# Varying an antibody Fv against a Rhizobium globin

The target is a globin from Rhizobium: MTPAQVERVQDSYSFIFAVGTPFILSFYDKLFEIDPTLRPLFRTDLAAQSEKLLMALTYVVKNLHDANRFLPIAEVIAKRHLTYGVKREDYFKVGQALIQSLDETLDRHFTPETHQAWLAAYTLLAGIMCDAAYGANDHDNQPAP

The starting Fv, with VH and VL each numbered sequentially: VH: QVQLQESGPGLVKPSETLSLTCTVSGFDISKSGIHWVRQAPGKGLEWLGVIVANGIDKYNTPFTSRLTISVDTSKNQFSLKLSSVTAADTAVYYCARSILAILDHWGQGTLVTVSS VL: EIVLTQSPDFQSVTPKEKVTITCRASQSIYDALHWYQQKPDQSPKLLIKHASTLMSGIPSRFSGSGSGTDFTLTINSLEAEDAATYYCQQTSKRPLTFGQGTKLEIK

The two are predicted to dock like this:
């Protein structure tokens, strides 16, 4: 990511953090539209949990310039999701839901440059998580005997 | 101590622009949203919009053509301008701070009367 | 837009009694519902966030419950200082919206 892209993510995130709950609920609604099989994980206290999620996102966003700060957390998360049967393609679904929620939340402030900056940030994070869970290639797509 | 204080003219003529200022202190404005909410006399609360310190804003849909919210971080001031006012815009206007979209501190409010 | 409907609009109550105020949302808002108290000539004061989390400094006689579309604010032993108008507010979807209010008066 370029320094300009990091700045664009951090600037737009200040609004996301300030208005948090609508963004988080929009993200889940869009994720469930993309993959309805995720609905069984639905919780009734989702807005209360949004504070914890936003604190974690804040940590990642503040440290986008320094992967050493967020890499250990990303690896733990990736290995946990592997035990749930999460696949490489599911990371694309999360990315789609994230971008759609950002677009809805930021509206006219979701410029092409801001969109590309968030794509770059998510691609970086998802790449780290996928490498930690599946390695550098597509071994997870091969059926077990 | 978190403080928000609204100021502006108490009387505005129909068709003119209502202009208010919210001066804030005692918190980190870079981590907060500032909302504007109004309350017509004897009525309930109506959300108008929100802005953050870097100028990113969002308005309630009926107001998108008439409402502008802005910020001057050098003065710790947030401003509201509502154009083409009518008697229906008579209300107490509040600014309020949000943390994570929750309005945890409110100003005292300022009454604006729209009258000829 | 999400409409919040409070019940009752008005209630005259005796001190020490339990008071229940309801808020119904026009669609599911999960637990993204908050309660405010507004005393005469004062600005609103946040009492409860996320349906049930009591804010610091609010007396324990106040409690909230519910999720989805049906929410309740309870005052377990009403005190004279609780005479006010109470509003629910949702943060599930913009625009942020408030209930019409419930006015409590002391008999």
């Amino acid at each position: 990511m370029t320094p300009a892209q990091v700045e664009r993510v951090q600037d737009s995130y200040s609004f996301i953090f300030a208005v948090g709950t609508p963004f988080i609920l929009s993200f889940y609604d869009k994720l469930f539209e993309i993959d309805p099989t995720l609905r069984p994980l639905f919780r009734t206290d989702l807005a209360a949990q949004s504070e914890k999620l936003l604190m974690a996102l804040t940590y990642v966003v503040k440290n986008l310039h320094d992967a050493n700060r967020f890499l250990p957390i990303a690896e733990v998360i990736a290995k946990r999701h592997l035990t749930y049967g999460v696949k490489r393609e599911d990371y694309f679904k999360v990315g789609q839901a994230l971008i759609q929620s950002l677009d809805e939340t930021l509206d006219r402030h979701f410029t092409p440059e801001t969109h590309q900056a968030w794509l770059a940030a998510y691609t970086l994070l998802a790449g780290i998580m996928c490498d930690a869970a599946y390695g550098a290639n597509d071994h997870d797509n091969q059926p077990a005997p | 101590q978190v403080q928000l204080q609204e100021s502006g003219p108490g009387l505005v003529k129909p068709s003119e622009t209502l202009s208010l200022t919210c001066t804030v202190s005692g918190f980190d404005i870079s981590k907060s949203g500032i909302h504007w909410v109004r309350q017509a006399p004897g009525k309930g609360l109506e959300w108008l919009g929100v802005i953050v310190a870097n100028g990113i804003d969002k308005y309630n849909t009926p107001f998108t053509s008439r409402l502008t919210i802005s910020v001057d971080t050098s003065k710790n001031q947030f401003s509201l301008k509502l154009s083409s006012v009518t008697a229906a815009d008579t209300a107490v206007y509040y600014c309020a701070r949000s943390i994570l979209a929750i309005l945890d501190h409110w100003g005292q409010g300022t009454l604006v009367t729209v009258s000829s | 837009e999400i409409v919040l409907t409070q019940s009752p609009d008005f209630q005259s109550v005796t001190p020490k009694e339990k008071v229940t105020i309801t808020c119904r949302a026009s669609q599911s808002i999960y637990d993204a519902l908050h309660w405010y108290q507004q005393k005469p000539d004062q600005s609103p004061k946040l009492l409860i966030k996320h349906a049930s989390t009591l804010m610091s400094g609010i007396p324990s006689r106040f409690s909230g419950s519910g999720s989805g579309t049906d929410f309740t604010l309870t005052i377990n032993s009403l005190e004279a200082e609780d005479a006010a108008t109470y509003y629910c507010q949702q943060t599930s979807k913009r625009p942020l919206t408030f209930g019409q209010g419930t006015k409590l008066e002391i008999k």

All structures and binding outcomes here are computational predictions, and none has been measured.

## 1. VL S92K

VL S92 only grazes target P22 and L25. Does S92K undermine what the starting design does well?

No, predicted binding keeps pace. The lysine rests against target L25 and forms a salt bridge with D29, perhaps too exposed to add much. The start remains the running best.

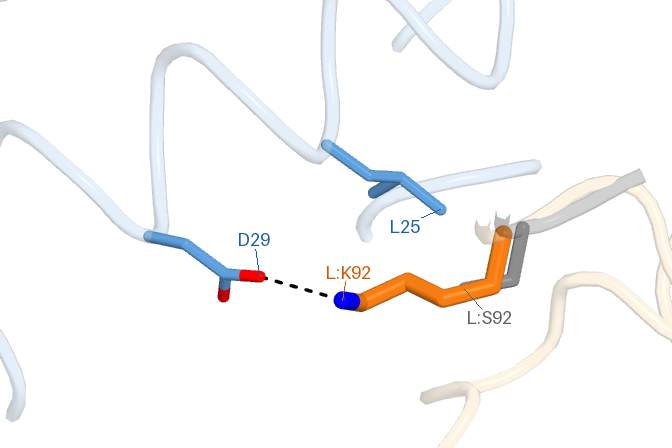
VL S92K near target L25 and D29, with the old side chain gray, the new one orange and target residues blue. Dashes in these pictures mark polar contacts in a single prediction; a bond that most other predictions lack is treated as absent in the text.

## 2. VL H50S

In CDR-L2, H50 lies against target A47, A48 and E51. Does H50S weaken binding?

No, modelled binding looks unaffected. Serine makes no lasting contact, suggesting that the histidine's packing is dispensable. The mutation is not kept.

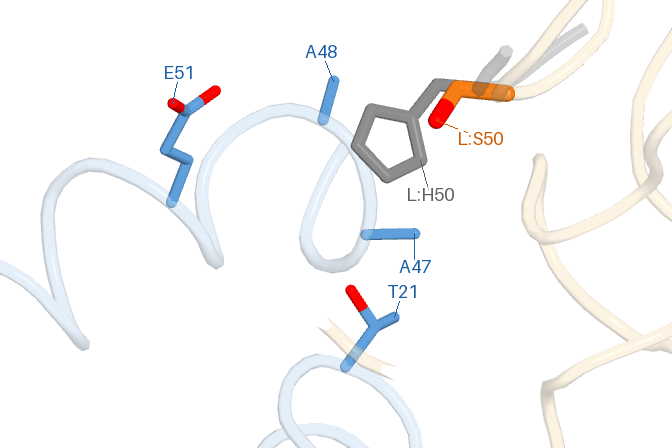
VL H50S beside target A47, A48 and E51.

## 3. VH V52A/S98Y

VH V52 contacts target F15, while VH S98 hydrogen-bonds to the backbone of target A18. What does V52A/S98Y mean for binding?

Little predicted change, so neither is kept. Alanine still reaches F15, and tyrosine covers target A18 and V19, bonding to the V19 backbone. VH H35 gains a hydrogen bond to A18, but VH A101 loses its own and VH D57 loses one to target H109. Gains and losses may cancel.

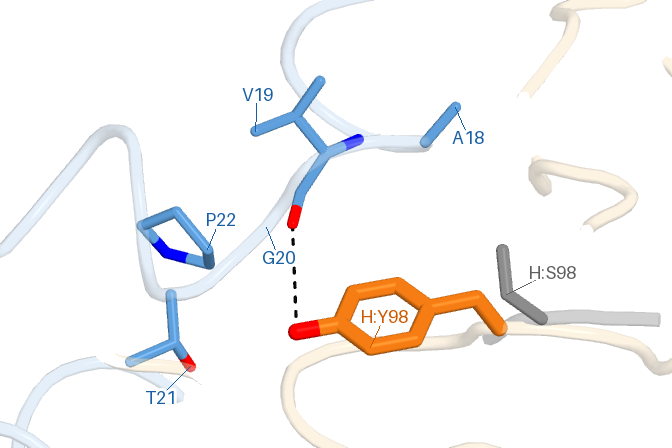
VH S98Y beside target A18 through P22.

## 4. VL D31V

In CDR-L1, D31 sits against target D45 and A47 and hydrogen-bonds to the backbone of A47 and A48. Which way does binding move with D31V?

Sharply downward in the prediction, and the mutation is dropped. No reliable bound arrangement emerges. Aspartate probably caps the start of a target helix by accepting bonds from backbone NH groups, which valine's side chain cannot do.

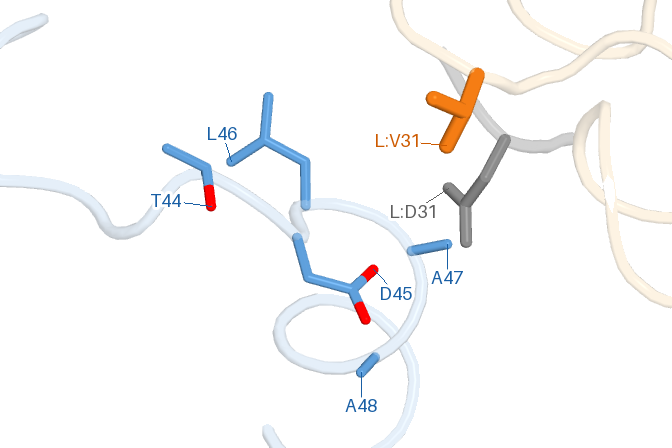
VL D31V with target T44 through A48.

## 5. VH I56T

In CDR-H2, I56 leans on target F15 and H109. Does I56T undermine the running best?

No, computed binding holds level. Threonine, also beta-branched, touches the same residues, so shape may matter more than polarity here. Isoleucine stays.

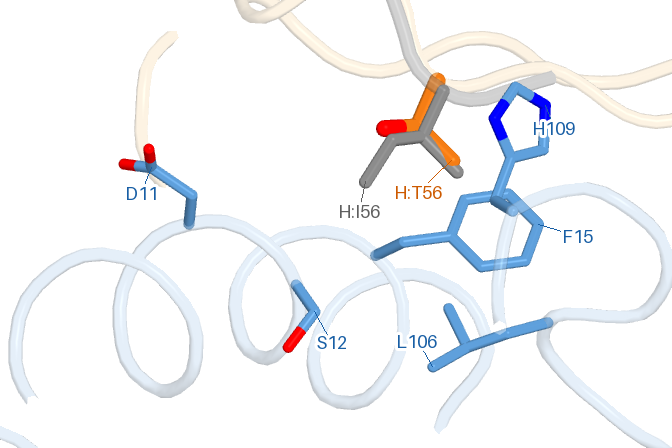
VH I56T near target F15 and H109.

## 6. VH S30T/L100V

VH S30 skims target S14, and L100 in CDR-H3 nestles against target F17, E51 and L54. Does S30T/L100V weaken binding?

No, it looks much the same in the model. Threonine stays peripheral, while valine keeps E51 and L54 and trades F17 for target G20, apparently an even exchange. Neither is carried forward.

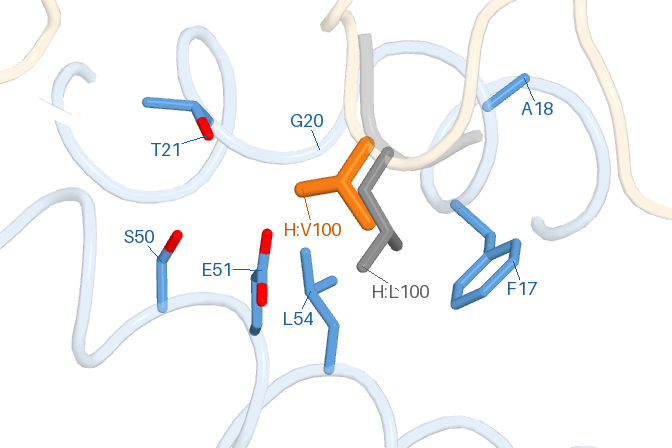
VH L100V among target F17, G20, E51 and L54.

## 7. VH N54D/VL A32K

VH N54 hydrogen-bonds to target S14 and the D11 backbone. VL A32 lightly brushes target T21, L25 and A47. What follows from N54D/A32K?

Greatly reduced predicted binding, with no dependable placement on the target, so both are discarded. Aspartate cannot donate hydrogen bonds as asparagine does, and lysine may crowd the interface. Either or both could be responsible.

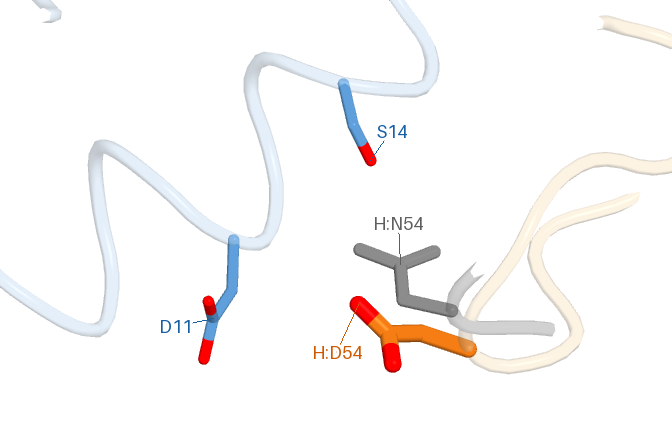
VH N54D with target D11 and S14.

## 8. VH S98K/VL D31Y

VH S98 bonds to the target backbone at A18, and VL D31 does so at A47 and A48. Where does S98K/D31Y take binding?

Far downward in the model, which finds no convincing complex. The pair is dropped. Losing the aspartate could suffice, as D31V suggests, though the lysine may also contribute.

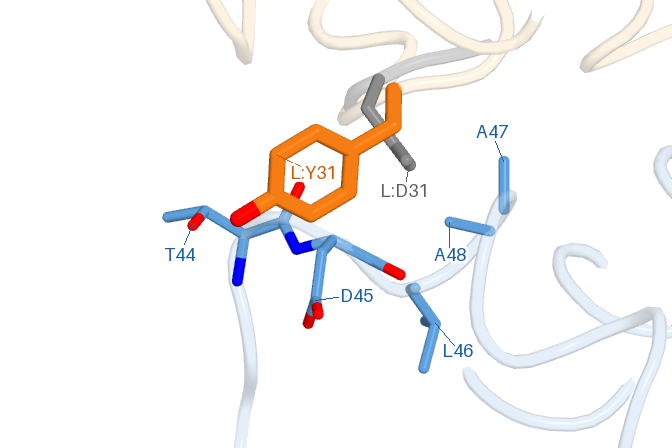
VL D31Y overlaid on the earlier design's pose, with target T44 through A48.

## 9. VL R94Y

In CDR-L3, R94 rests on target T105. Does R94Y undermine what already works?

No, it builds on it, improving predicted binding and becoming the running best. Tyrosine settles against target V19 and P22, a nonpolar patch that likely suits its ring. VH K58 and L100 also gain hydrogen bonds to the target backbone, at T105 and A18 respectively.

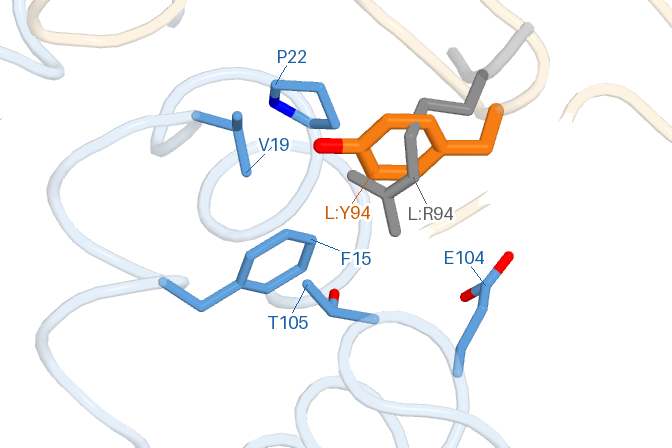
VL R94Y near target V19, P22 and T105.

## 10. VL I29V

VL I29 makes only glancing contact with target L25. Does I29V weaken binding?

No, the prediction is about the same. Valine is equally marginal to the interface, which probably explains why. The running best keeps isoleucine.

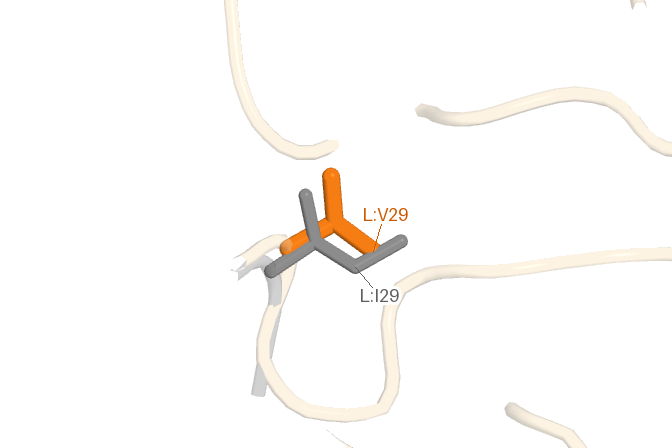
VL I29V, with no target residue close enough to draw.

## 11. VH G33E/I56H

VH G33 scarcely reaches target A18, while VH I56 contacts target F15 and H109. What is the consequence of G33E/I56H?

Reduced binding in the model, so neither is kept. Glutamate presses on A18, and histidine retains only F15. VH D57, K58 and S98 lose hydrogen bonds to target H109, T105 and A18, respectively. Added bulk may shift the loops, but the mutations' effects cannot be separated.

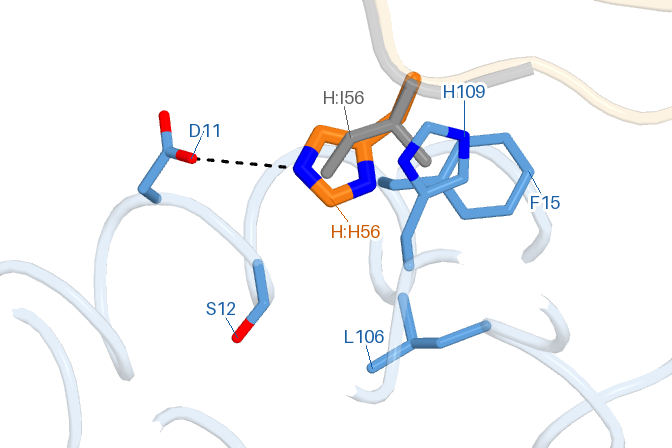
VH I56H near target F15 and H109.

## 12. VL Y30T/H50Y

VL Y30 lies across target L25 and L46 and hydrogen-bonds to D29. VL H50 contacts target A47 and A48, bonding to the A47 backbone. Which direction does binding move with Y30T/H50Y?

Nowhere much; the prediction stays flat and the running best stands. Threonine gives up most of its contact, while the new tyrosine hydrogen-bonds to target T21 and E51, possibly compensating.

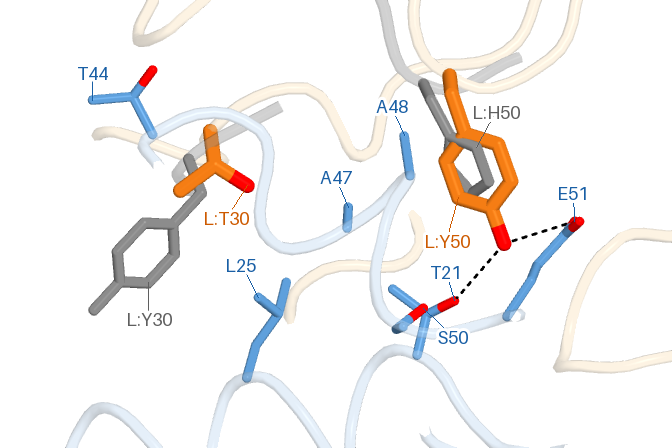
VL Y30T/H50Y with target T21, L25, A47 and E51.

## 13. VH L100M/VL T91A

VH L100 now touches target E51 and L54, its backbone bonding to A18 and T21. VL T91 just brushes target T21, P22 and L25. Does L100M/T91A undermine the running best?

No, predicted binding improves, and both mutations are carried forward. Methionine reaches target F17, E51 and M55, while alanine remains in faint contact. A flexible side chain may fit this largely nonpolar site better, but neither mutation is tested alone.

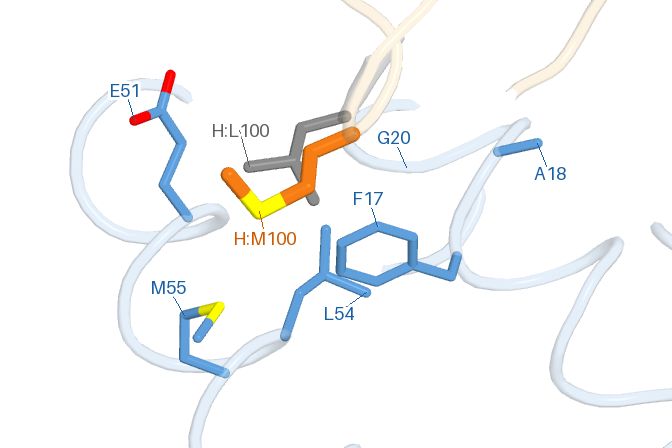
VH L100M among target F17, E51, L54 and M55.

## 14. VH M100F

VH M100 sits against target F17, E51 and M55. Does M100F weaken binding?

No, computed binding looks unaffected, and methionine stays. Phenylalanine contacts target F17, G20, E51 and L54, suggesting that the site accepts several hydrophobic shapes and that reaching M55 is optional.

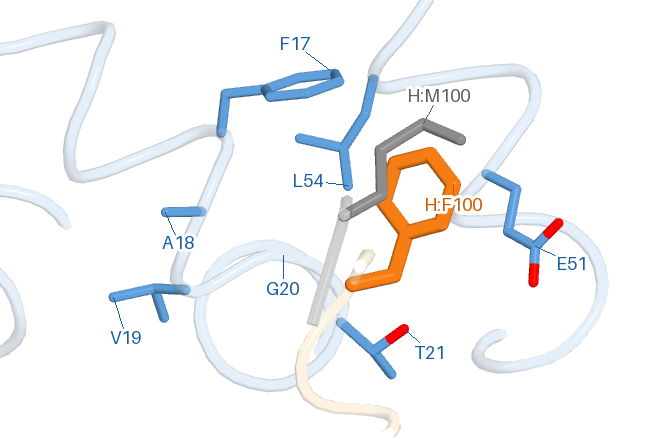
VH M100F among target F17, G20, E51 and L54.

## 15. VH A101G

In CDR-H3, A101 touches target G20 and shares a backbone-to-backbone hydrogen bond with target A18. What does A101G do to binding?

It enhances predicted binding and joins the running best. Glycine keeps the bond and gives up the G20 contact, so contacts alone do not explain the gain. Removing the methyl group may relieve crowding or backbone strain.

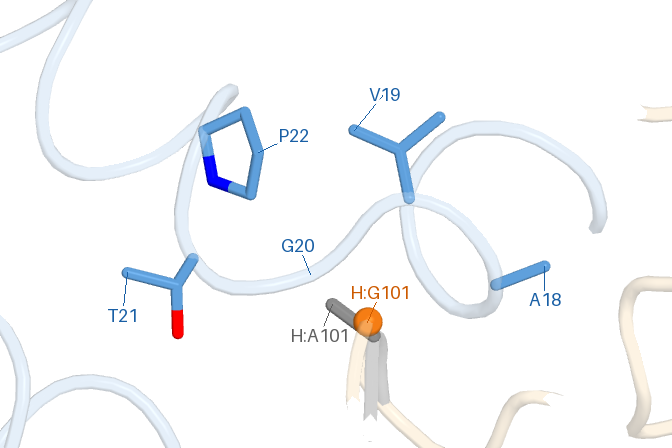
VH A101G beside target A18 through P22.

## What this globin wants from a binder

The best design overall carries VH L100M/A101G and VL T91A/R94Y, and is predicted to bind far better than the start: VH: QVQLQESGPGLVKPSETLSLTCTVSGFDISKSGIHWVRQAPGKGLEWLGVIVANGIDKYNTPFTSRLTISVDTSKNQFSLKLSSVTAADTAVYYCARSIMGILDHWGQGTLVTVSS VL: EIVLTQSPDFQSVTPKEKVTITCRASQSIYDALHWYQQKPDQSPKLLIKHASTLMSGIPSRFSGSGSGTDFTLTINSLEAEDAATYYCQQASKYPLTFGQGTKLEIK

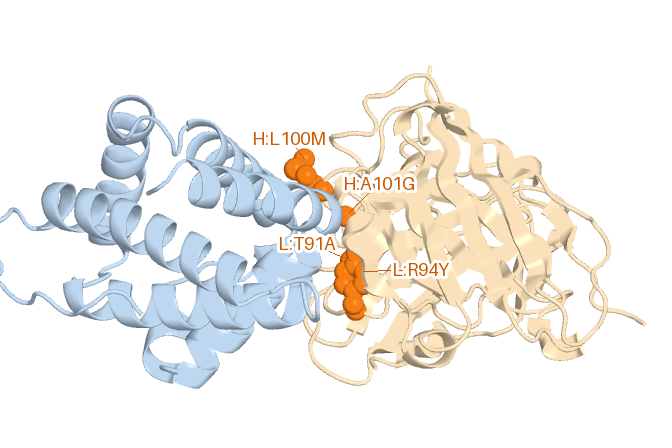
The final complex, with the target pale blue, the binder pale orange and side chains that differ from the start as orange spheres.

The predictions favor hydrogen bonds to the target's backbone, surrounded by nonpolar packing. The clearest preferences are aspartate at VL 31, facing the backbone of target L46 to A48, tyrosine at VL 94 over target V19 and P22, and glycine at VH 101 beside target A18. VH 100 suits a hydrophobic side chain, with methionine and phenylalanine faring alike.

In CDR-H2, the favored design gathers V50, V52 and I56 around target F15, with N54 bonding to target D11 and S14, and D57 pairing with target R108. VL 29, 50 and 92 appear tolerant, and an extra salt bridge need not help.

Above all, the predictions argue against a hydrophobic replacement for VL D31. They also disfavor VH N54D/VL A32K and VH G33E/I56H, both of which put a large, charged side chain where a tiny one sits near the target, though that caution rests on paired mutations.